Side-chain swaps in a nanobody against a GTP-binding protein

The site on this GTP-binding protein poses a mixed chemical problem. Its helices present leucine, methionine and tyrosine among glutamates and other polar groups, and the chain ends in a loop of small residues. A binder has to cover the nonpolar surface while leaving the polar groups with partners or access to water.

Target sequence: MSLEKHDLIHELPESKEAIHLLKTNSTHFAKLFDEYHEVDHAVHRVETGAENTSDEYLENLKKKRLNLKDQLFSMIREYEASTAS

Starting nanobody sequence: QVQLVESGGGLVQPGGSLRLSCAASGSISSALIVGWYRQAPGEQRESVASMLPGGKTKYADSVKGRFTISRDNAKNTVALQMNSLKPEDTAVYYCHALRIEGPRLIHYWGQGTQVTVSS

Every structure and binding outcome described here is computed, not measured. Numbering is sequential along each chain and follows no antibody scheme. Target residues are labelled as such, and all others belong to the nanobody, whose binding loops are CDR1 to CDR3. Each variant is built on and compared with the baseline, the best design so far.

(1) Two CDR3 swaps come together: Leu98 to Arg and Ile100 to Ser. Leu98 rests against target Tyr79, and Ile100 against target Asn25 and Ser26. The predicted classification is strongly affinity-reducing, and the starting design remains the baseline. No reliable binding arrangement emerges. Losing nonpolar packing is a plausible cause, but the two swaps cannot be separated.

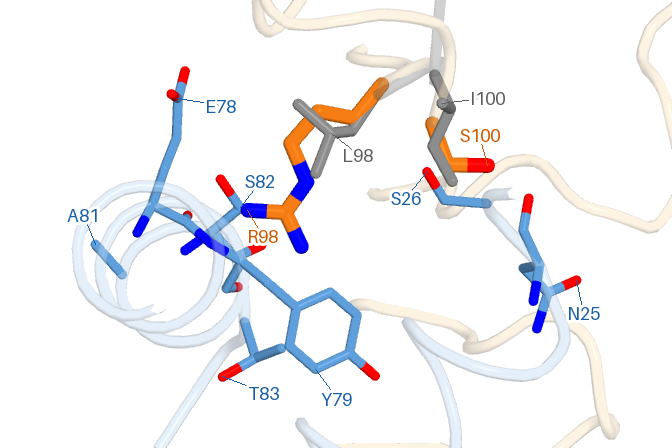
Leu98 to Arg and Ile100 to Ser, overlaid on the earlier pose near target Asn25, Ser26 and Tyr79, with old side chains gray, new ones orange and target residues blue. The close-ups each come from a single predicted structure, whose polar contacts are dashed; the text counts only contacts that most of the models share.

(2) Ile100 to Pro alters the CDR3 contact with target Asn25 and Ser26. Here the swap keeps predicted binding steady and is not retained. Proline holds only target Ser26. Ser47, Ser50 and Lys58 lose their contacts with target Ala84, while Lys58 hydrogen-bonds to the backbone of target Thr83 and Leu105 reaches target Leu22. These gains and losses may cancel.

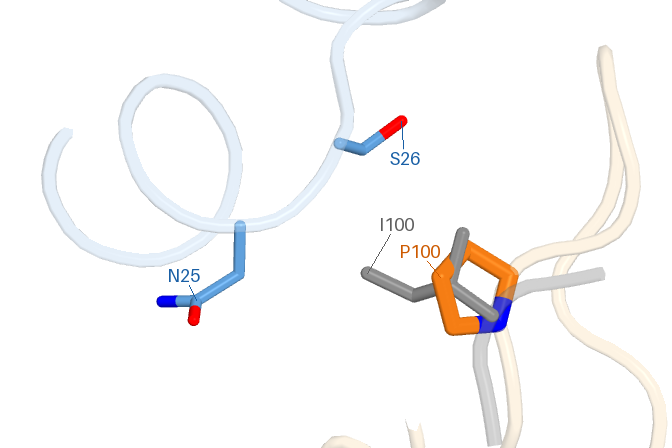
Ile100 to Pro, with target Asn25 and Ser26.

(3) Consider Lys56 to Arg in CDR2, where lysine forms a salt bridge with target Glu17. The swap is not expected to change binding appreciably, and lysine stays. Arginine makes the same bridge, suggesting that either cation serves.

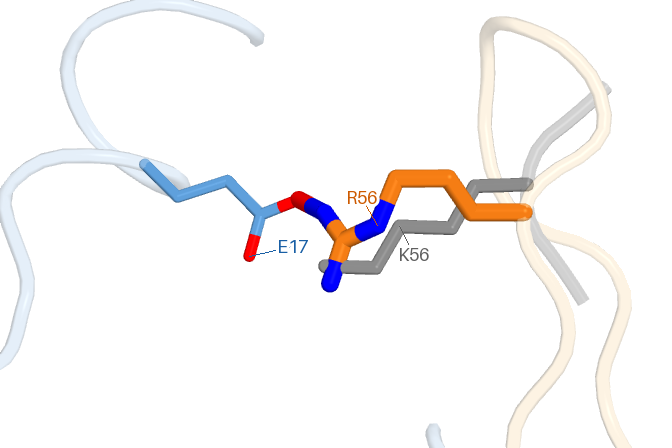
Lys56 to Arg, with target Glu17.

(4) Pro53 to Val in CDR2 accompanies Leu98 to His. The original residues contact target Leu21 and Tyr79, respectively. The pair is classed as strongly affinity-reducing in the prediction and is dropped. The complex cannot be modelled with confidence. Suspicion falls on position 98, again made more polar, although valine may contribute.

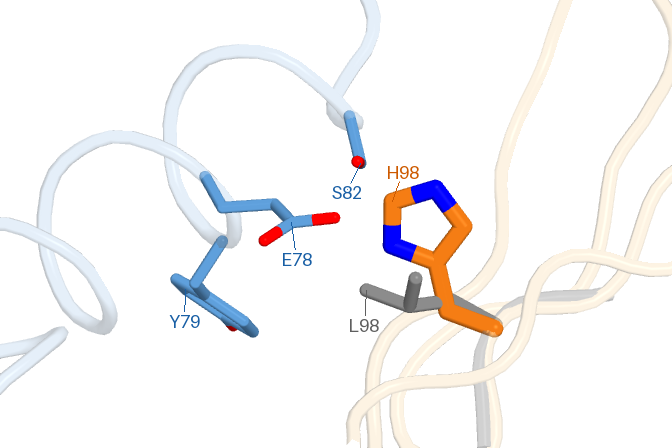
Leu98 to His, overlaid on the earlier pose near target Glu78, Tyr79 and Ser82.

(5) Leu52 to Val in CDR2 is paired with Leu98 to Asn. These leucines lie against target Thr83 and Tyr79, respectively. Here the swaps sharply lower predicted binding, and the baseline stands. Once more there is no dependable pose. All three variants that replace Leu98 share this result, suggesting that the target's tyrosine ring needs a nonpolar partner, though none isolates the swap.

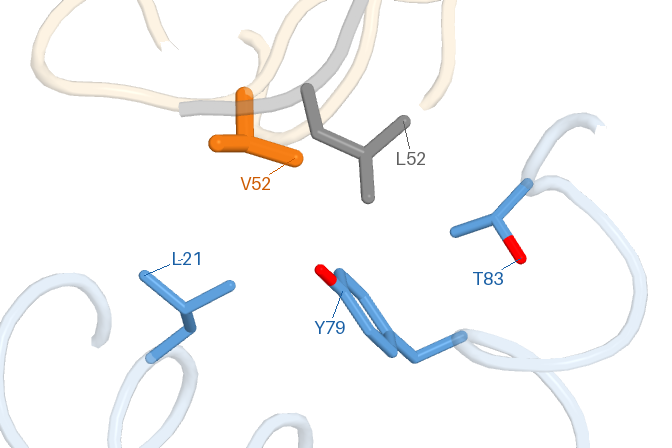
Leu52 to Val, with target Leu21, Tyr79 and Thr83.

(6) Take Leu52 to Ala, which trims the side chain touching target Thr83 to a methyl group. It is predicted to help binding and enters the baseline. Alanine only grazes target Leu21 and Tyr79, while Lys56 adds packing against target Glu17. Removing bulk may let CDR2 settle more comfortably on the target.

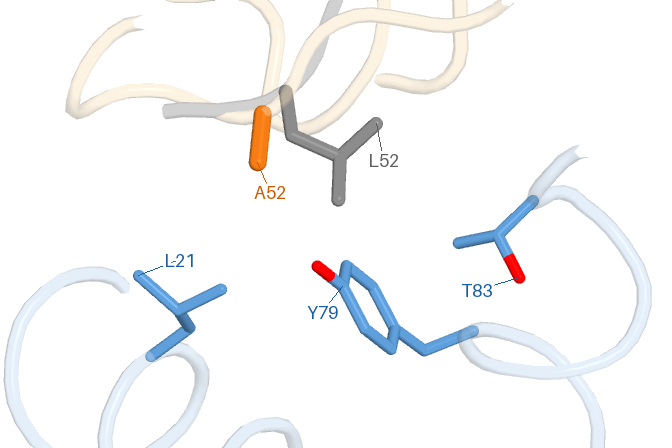
Leu52 to Ala, with target Leu21, Tyr79 and Thr83.

(7) Pro53 to Ile replaces the CDR2 residue lying on target Leu21. Its predicted classification is affinity-enhancing, and it is carried forward. Isoleucine keeps that contact and extends to target Asn25. The larger nonpolar side chain probably covers more of the helix, and release of proline's backbone constraint may also matter.

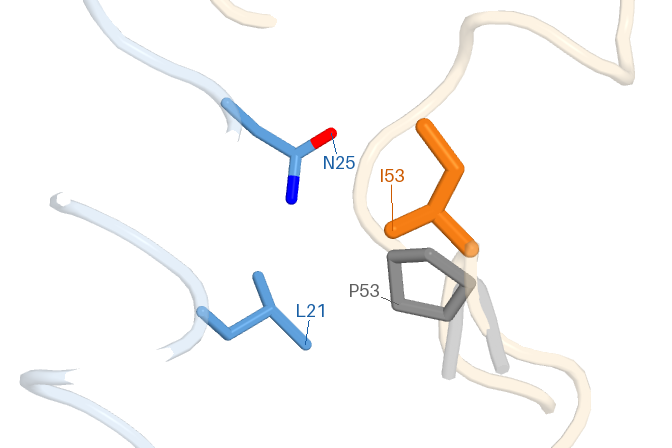
Pro53 to Ile, with target Leu21 and Asn25.

(8) Lys58 to Arg changes a CDR2 residue that leans on target Ala84. Here the swap leaves computed binding about level, so the baseline keeps lysine. Arginine preserves the contact and adds a salt bridge to target Glu17. The cost of taking water from both charges may offset their attraction.

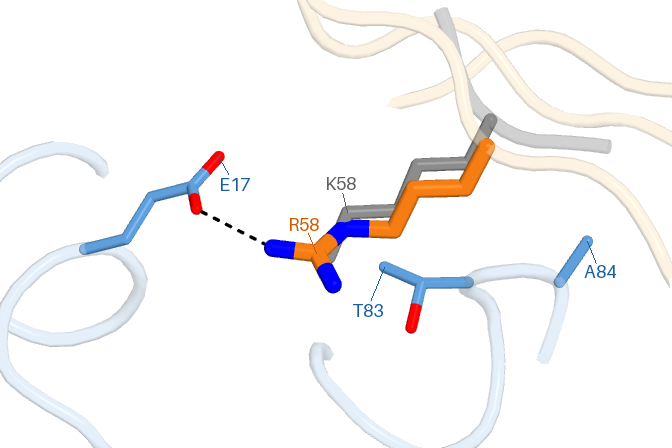
Lys58 to Arg, with target Glu17, Thr83 and Ala84.

(9) Consider Ser50 to Phe with Ile53 to Leu, both in CDR2. Ser50 touches target Thr83 and hydrogen-bonds to the backbone of target Ala84, while Ile53 covers target Leu21 and Asn25. The pair is predicted to hurt binding severely and is discarded. Leucine keeps both contacts, whereas phenylalanine keeps the packing without the hydrogen bond. Ser47 and Lys58 leave target Ala84, and nanobody Leu32 leaves target Asn25, although new contacts form with target Thr83 and Ser85. The bulky ring may displace the target's tail, but its effect is not isolated.

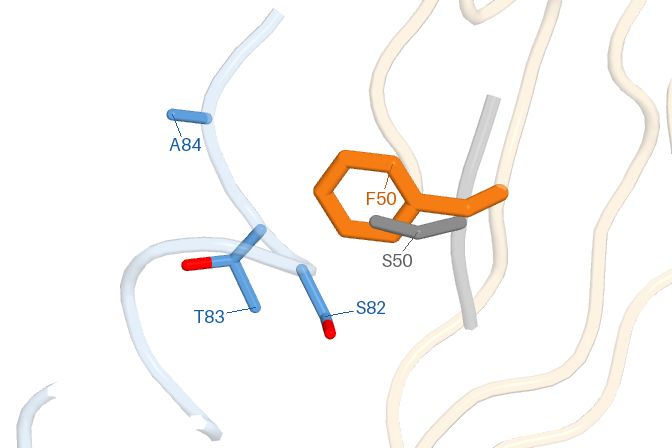
Ser50 to Phe, with target Ser82, Thr83 and Ala84.

(10) Gly102 to Ile adds a side chain where CDR3 only brushes target His28. The predicted classification is strongly affinity-reducing, and glycine stays. Isoleucine packs against that histidine and Ile33 gains target Thr83, so the contacts do not explain the loss. The loop may need a backbone shape that glycine adopts more easily.

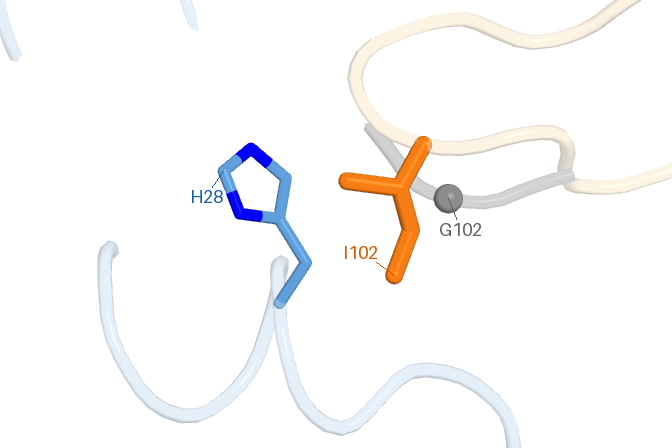
Gly102 to Ile, with target His28.

(11) His107 to Lys replaces a CDR3 residue that both touches and hydrogen-bonds to target Glu78. Here the swap lowers predicted binding and is not kept. Lysine retains the packing but loses the hydrogen bond. Elsewhere, Tyr37, His96 and Lys58 gain polar links to target Ala81, Ser82 and Glu17, respectively. These apparently fail to compensate, suggesting that histidine's bonding geometry matters more than a full positive charge.

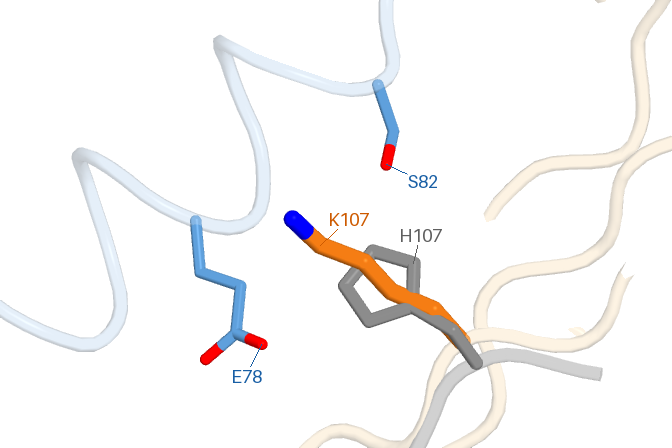
His107 to Lys, with target Glu78 and Ser82.

(12) Take Leu105 to Thr in CDR3, where leucine spans target Met75, Glu78 and Tyr79. It is expected to hurt binding, and leucine stays. Threonine reaches only target Glu78, and Ile100 loses target Asn25. The shorter, more polar side chain probably leaves the nonpolar patch poorly covered.

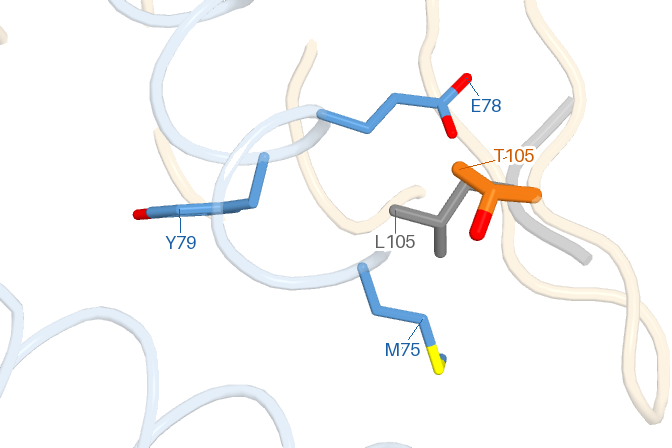
Leu105 to Thr, with target Met75, Glu78 and Tyr79.

(13) Gly54 to Asn in CDR2 accompanies Pro103 to Tyr in CDR3. The glycine has no consistent target contact, and the proline sits against target His28. The pair is classed as affinity-enhancing in the prediction, and both swaps join the baseline. Asparagine skims target Leu21, while tyrosine spans target His28 and target Leu32. Ile100 gains target Met75, and both it and nanobody Leu32 release target Asn25. Broader packing by CDR3 could explain the gain, but neither swap can be credited alone.

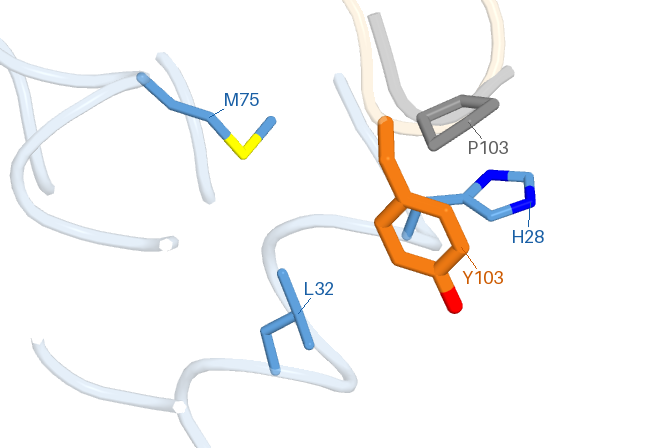
Pro103 to Tyr, with target His28, Leu32 and Met75.

(14) Lys58 to Arg recurs on this baseline, where lysine still touches target Ala84. Here it keeps modelled binding steady and is not adopted. Arginine again holds that contact and bridges to target Glu17, which may gain little from a second cation besides Lys56.

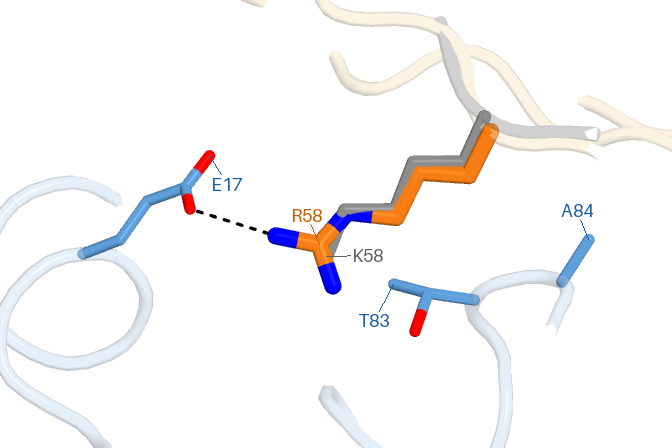
Lys58 to Arg, with target Glu17, Thr83 and Ala84.

(15) Consider Lys56 to Thr together with Lys58 to Arg. Lys56 packs and forms a salt bridge with target Glu17, and Lys58 meets target Ala84. The pair makes no clear difference to predicted binding, so both lysines remain. Threonine has no lasting contact, while arginine engages both target residues. The bridge can apparently move between positions, or else contributes little.

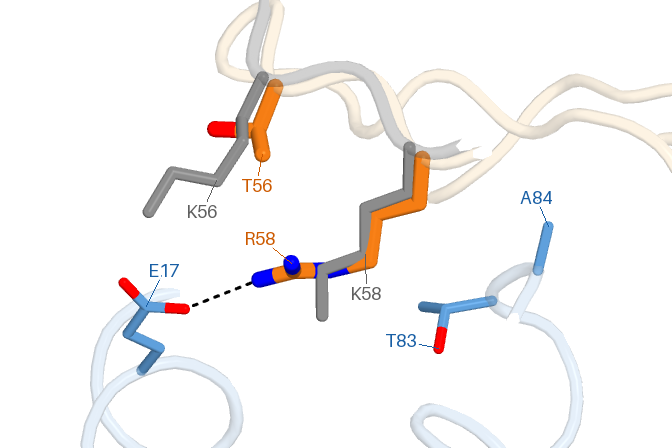
Lys56 to Thr and Lys58 to Arg, with target Glu17, Thr83 and Ala84.

(16) Lys58 to Arg is combined with Ile100 to Pro. The lysine contacts target Ala84, and the isoleucine target Ser26 and Met75. The predicted classification is affinity-neutral, and the baseline is unchanged. Arginine adds its bridge to target Glu17, while proline only grazes target Asn25 and Ser26. Nanobody Leu32 gains target Leu21 and Leu105 gains target Leu22, perhaps making up for the lost packing.

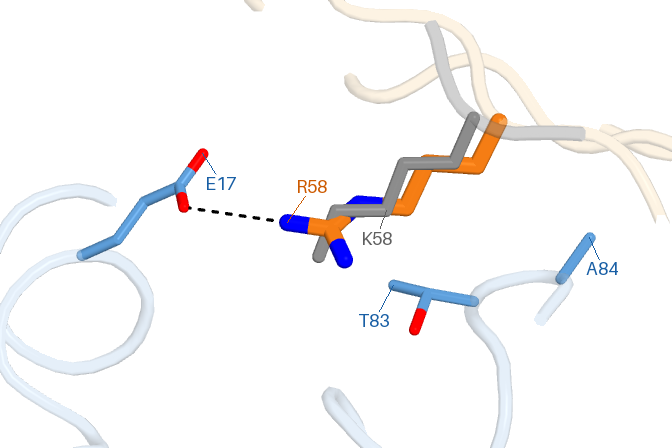
Lys58 to Arg, with target Glu17, Thr83 and Ala84.

(17) Tyr103 to Glu puts an acid in place of the ring lying on target His28 and target Leu32. Here the swap holds predicted binding about level, and tyrosine stays. Glutamate contacts only the histidine. Nanobody Leu32 and Ile100 regain target Asn25, Ile100 leaves target Met75, and Asn54 replaces Ile53 on target Leu21. The ring's extra reach seems dispensable, possibly because other contacts readjust.

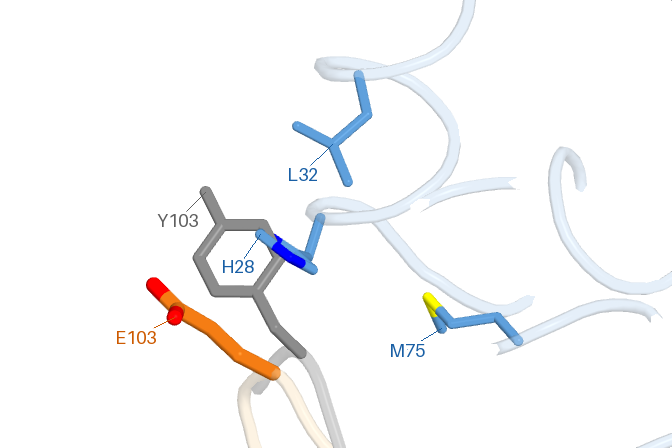
Tyr103 to Glu, with target His28, Leu32 and Met75.

(18) Take Ser50 to Ala with Tyr103 to Ser. Ser50 touches target Thr83 and bonds to the backbone of target Ala84, while Tyr103 covers target His28 and target Leu32. The pair is predicted to hurt binding greatly and is dropped. Ala50 merely brushes target Ser82, and Ser103 keeps only the histidine. Ser47 and Lys58 lose target Ala84 and Ile100 loses target Met75, despite new contacts with target Glu17, Asn25 and Thr83. Since position 103 tolerates glutamate, a loosened hold on the target's tail is the likelier cause, though neither swap is tested alone.

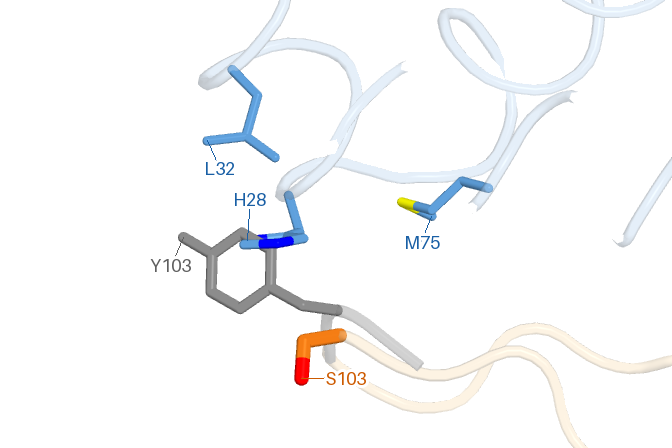
Tyr103 to Ser, with target His28, Leu32 and Met75.

The best design overall is variant 13, which carries Leu52 to Ala, Pro53 to Ile, Gly54 to Asn and Pro103 to Tyr. Its predicted binding is far better than that of the starting nanobody, and its interface is modelled with confidence.

Final sequence: QVQLVESGGGLVQPGGSLRLSCAASGSISSALIVGWYRQAPGEQRESVASMAINGKTKYADSVKGRFTISRDNAKNTVALQMNSLKPEDTAVYYCHALRIEGYRLIHYWGQGTQVTVSS

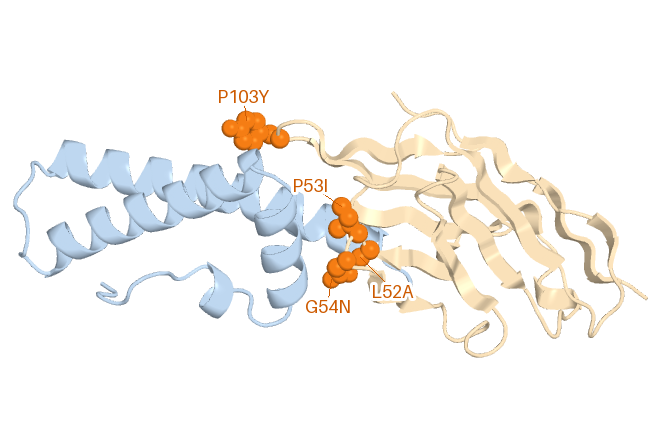
The final complex, with the target pale blue, the nanobody pale orange and side chains that differ from the start as orange spheres.

The predictions favor a binder that surrounds target Tyr79 with nonpolar side chains, here nanobody Leu32, Ile33, Leu98 and Leu105. The evidence is direct for Leu105 and rests on paired swaps for Leu98, while the two CDR1 residues are untested. They also favor histidine at 107 for its hydrogen bond to target Glu78 and, less certainly, a small hydroxyl-bearing residue at 50, which holds the target's tail along with Ser47 and Lys58. Elsewhere in CDR2, they prefer little bulk at 52 and a branched nonpolar isoleucine at 53.

Asn54 and Tyr103 are favored as a pair, although 103 also accepts glutamate, and 100 accepts proline. A cation at either 56 or 58 can partner target Glu17, with no predicted benefit from a second bridge. The predictions argue against polar replacements at 98 or 105, lysine at 107, isoleucine in place of Gly102 and, probably, the loss of Ser50.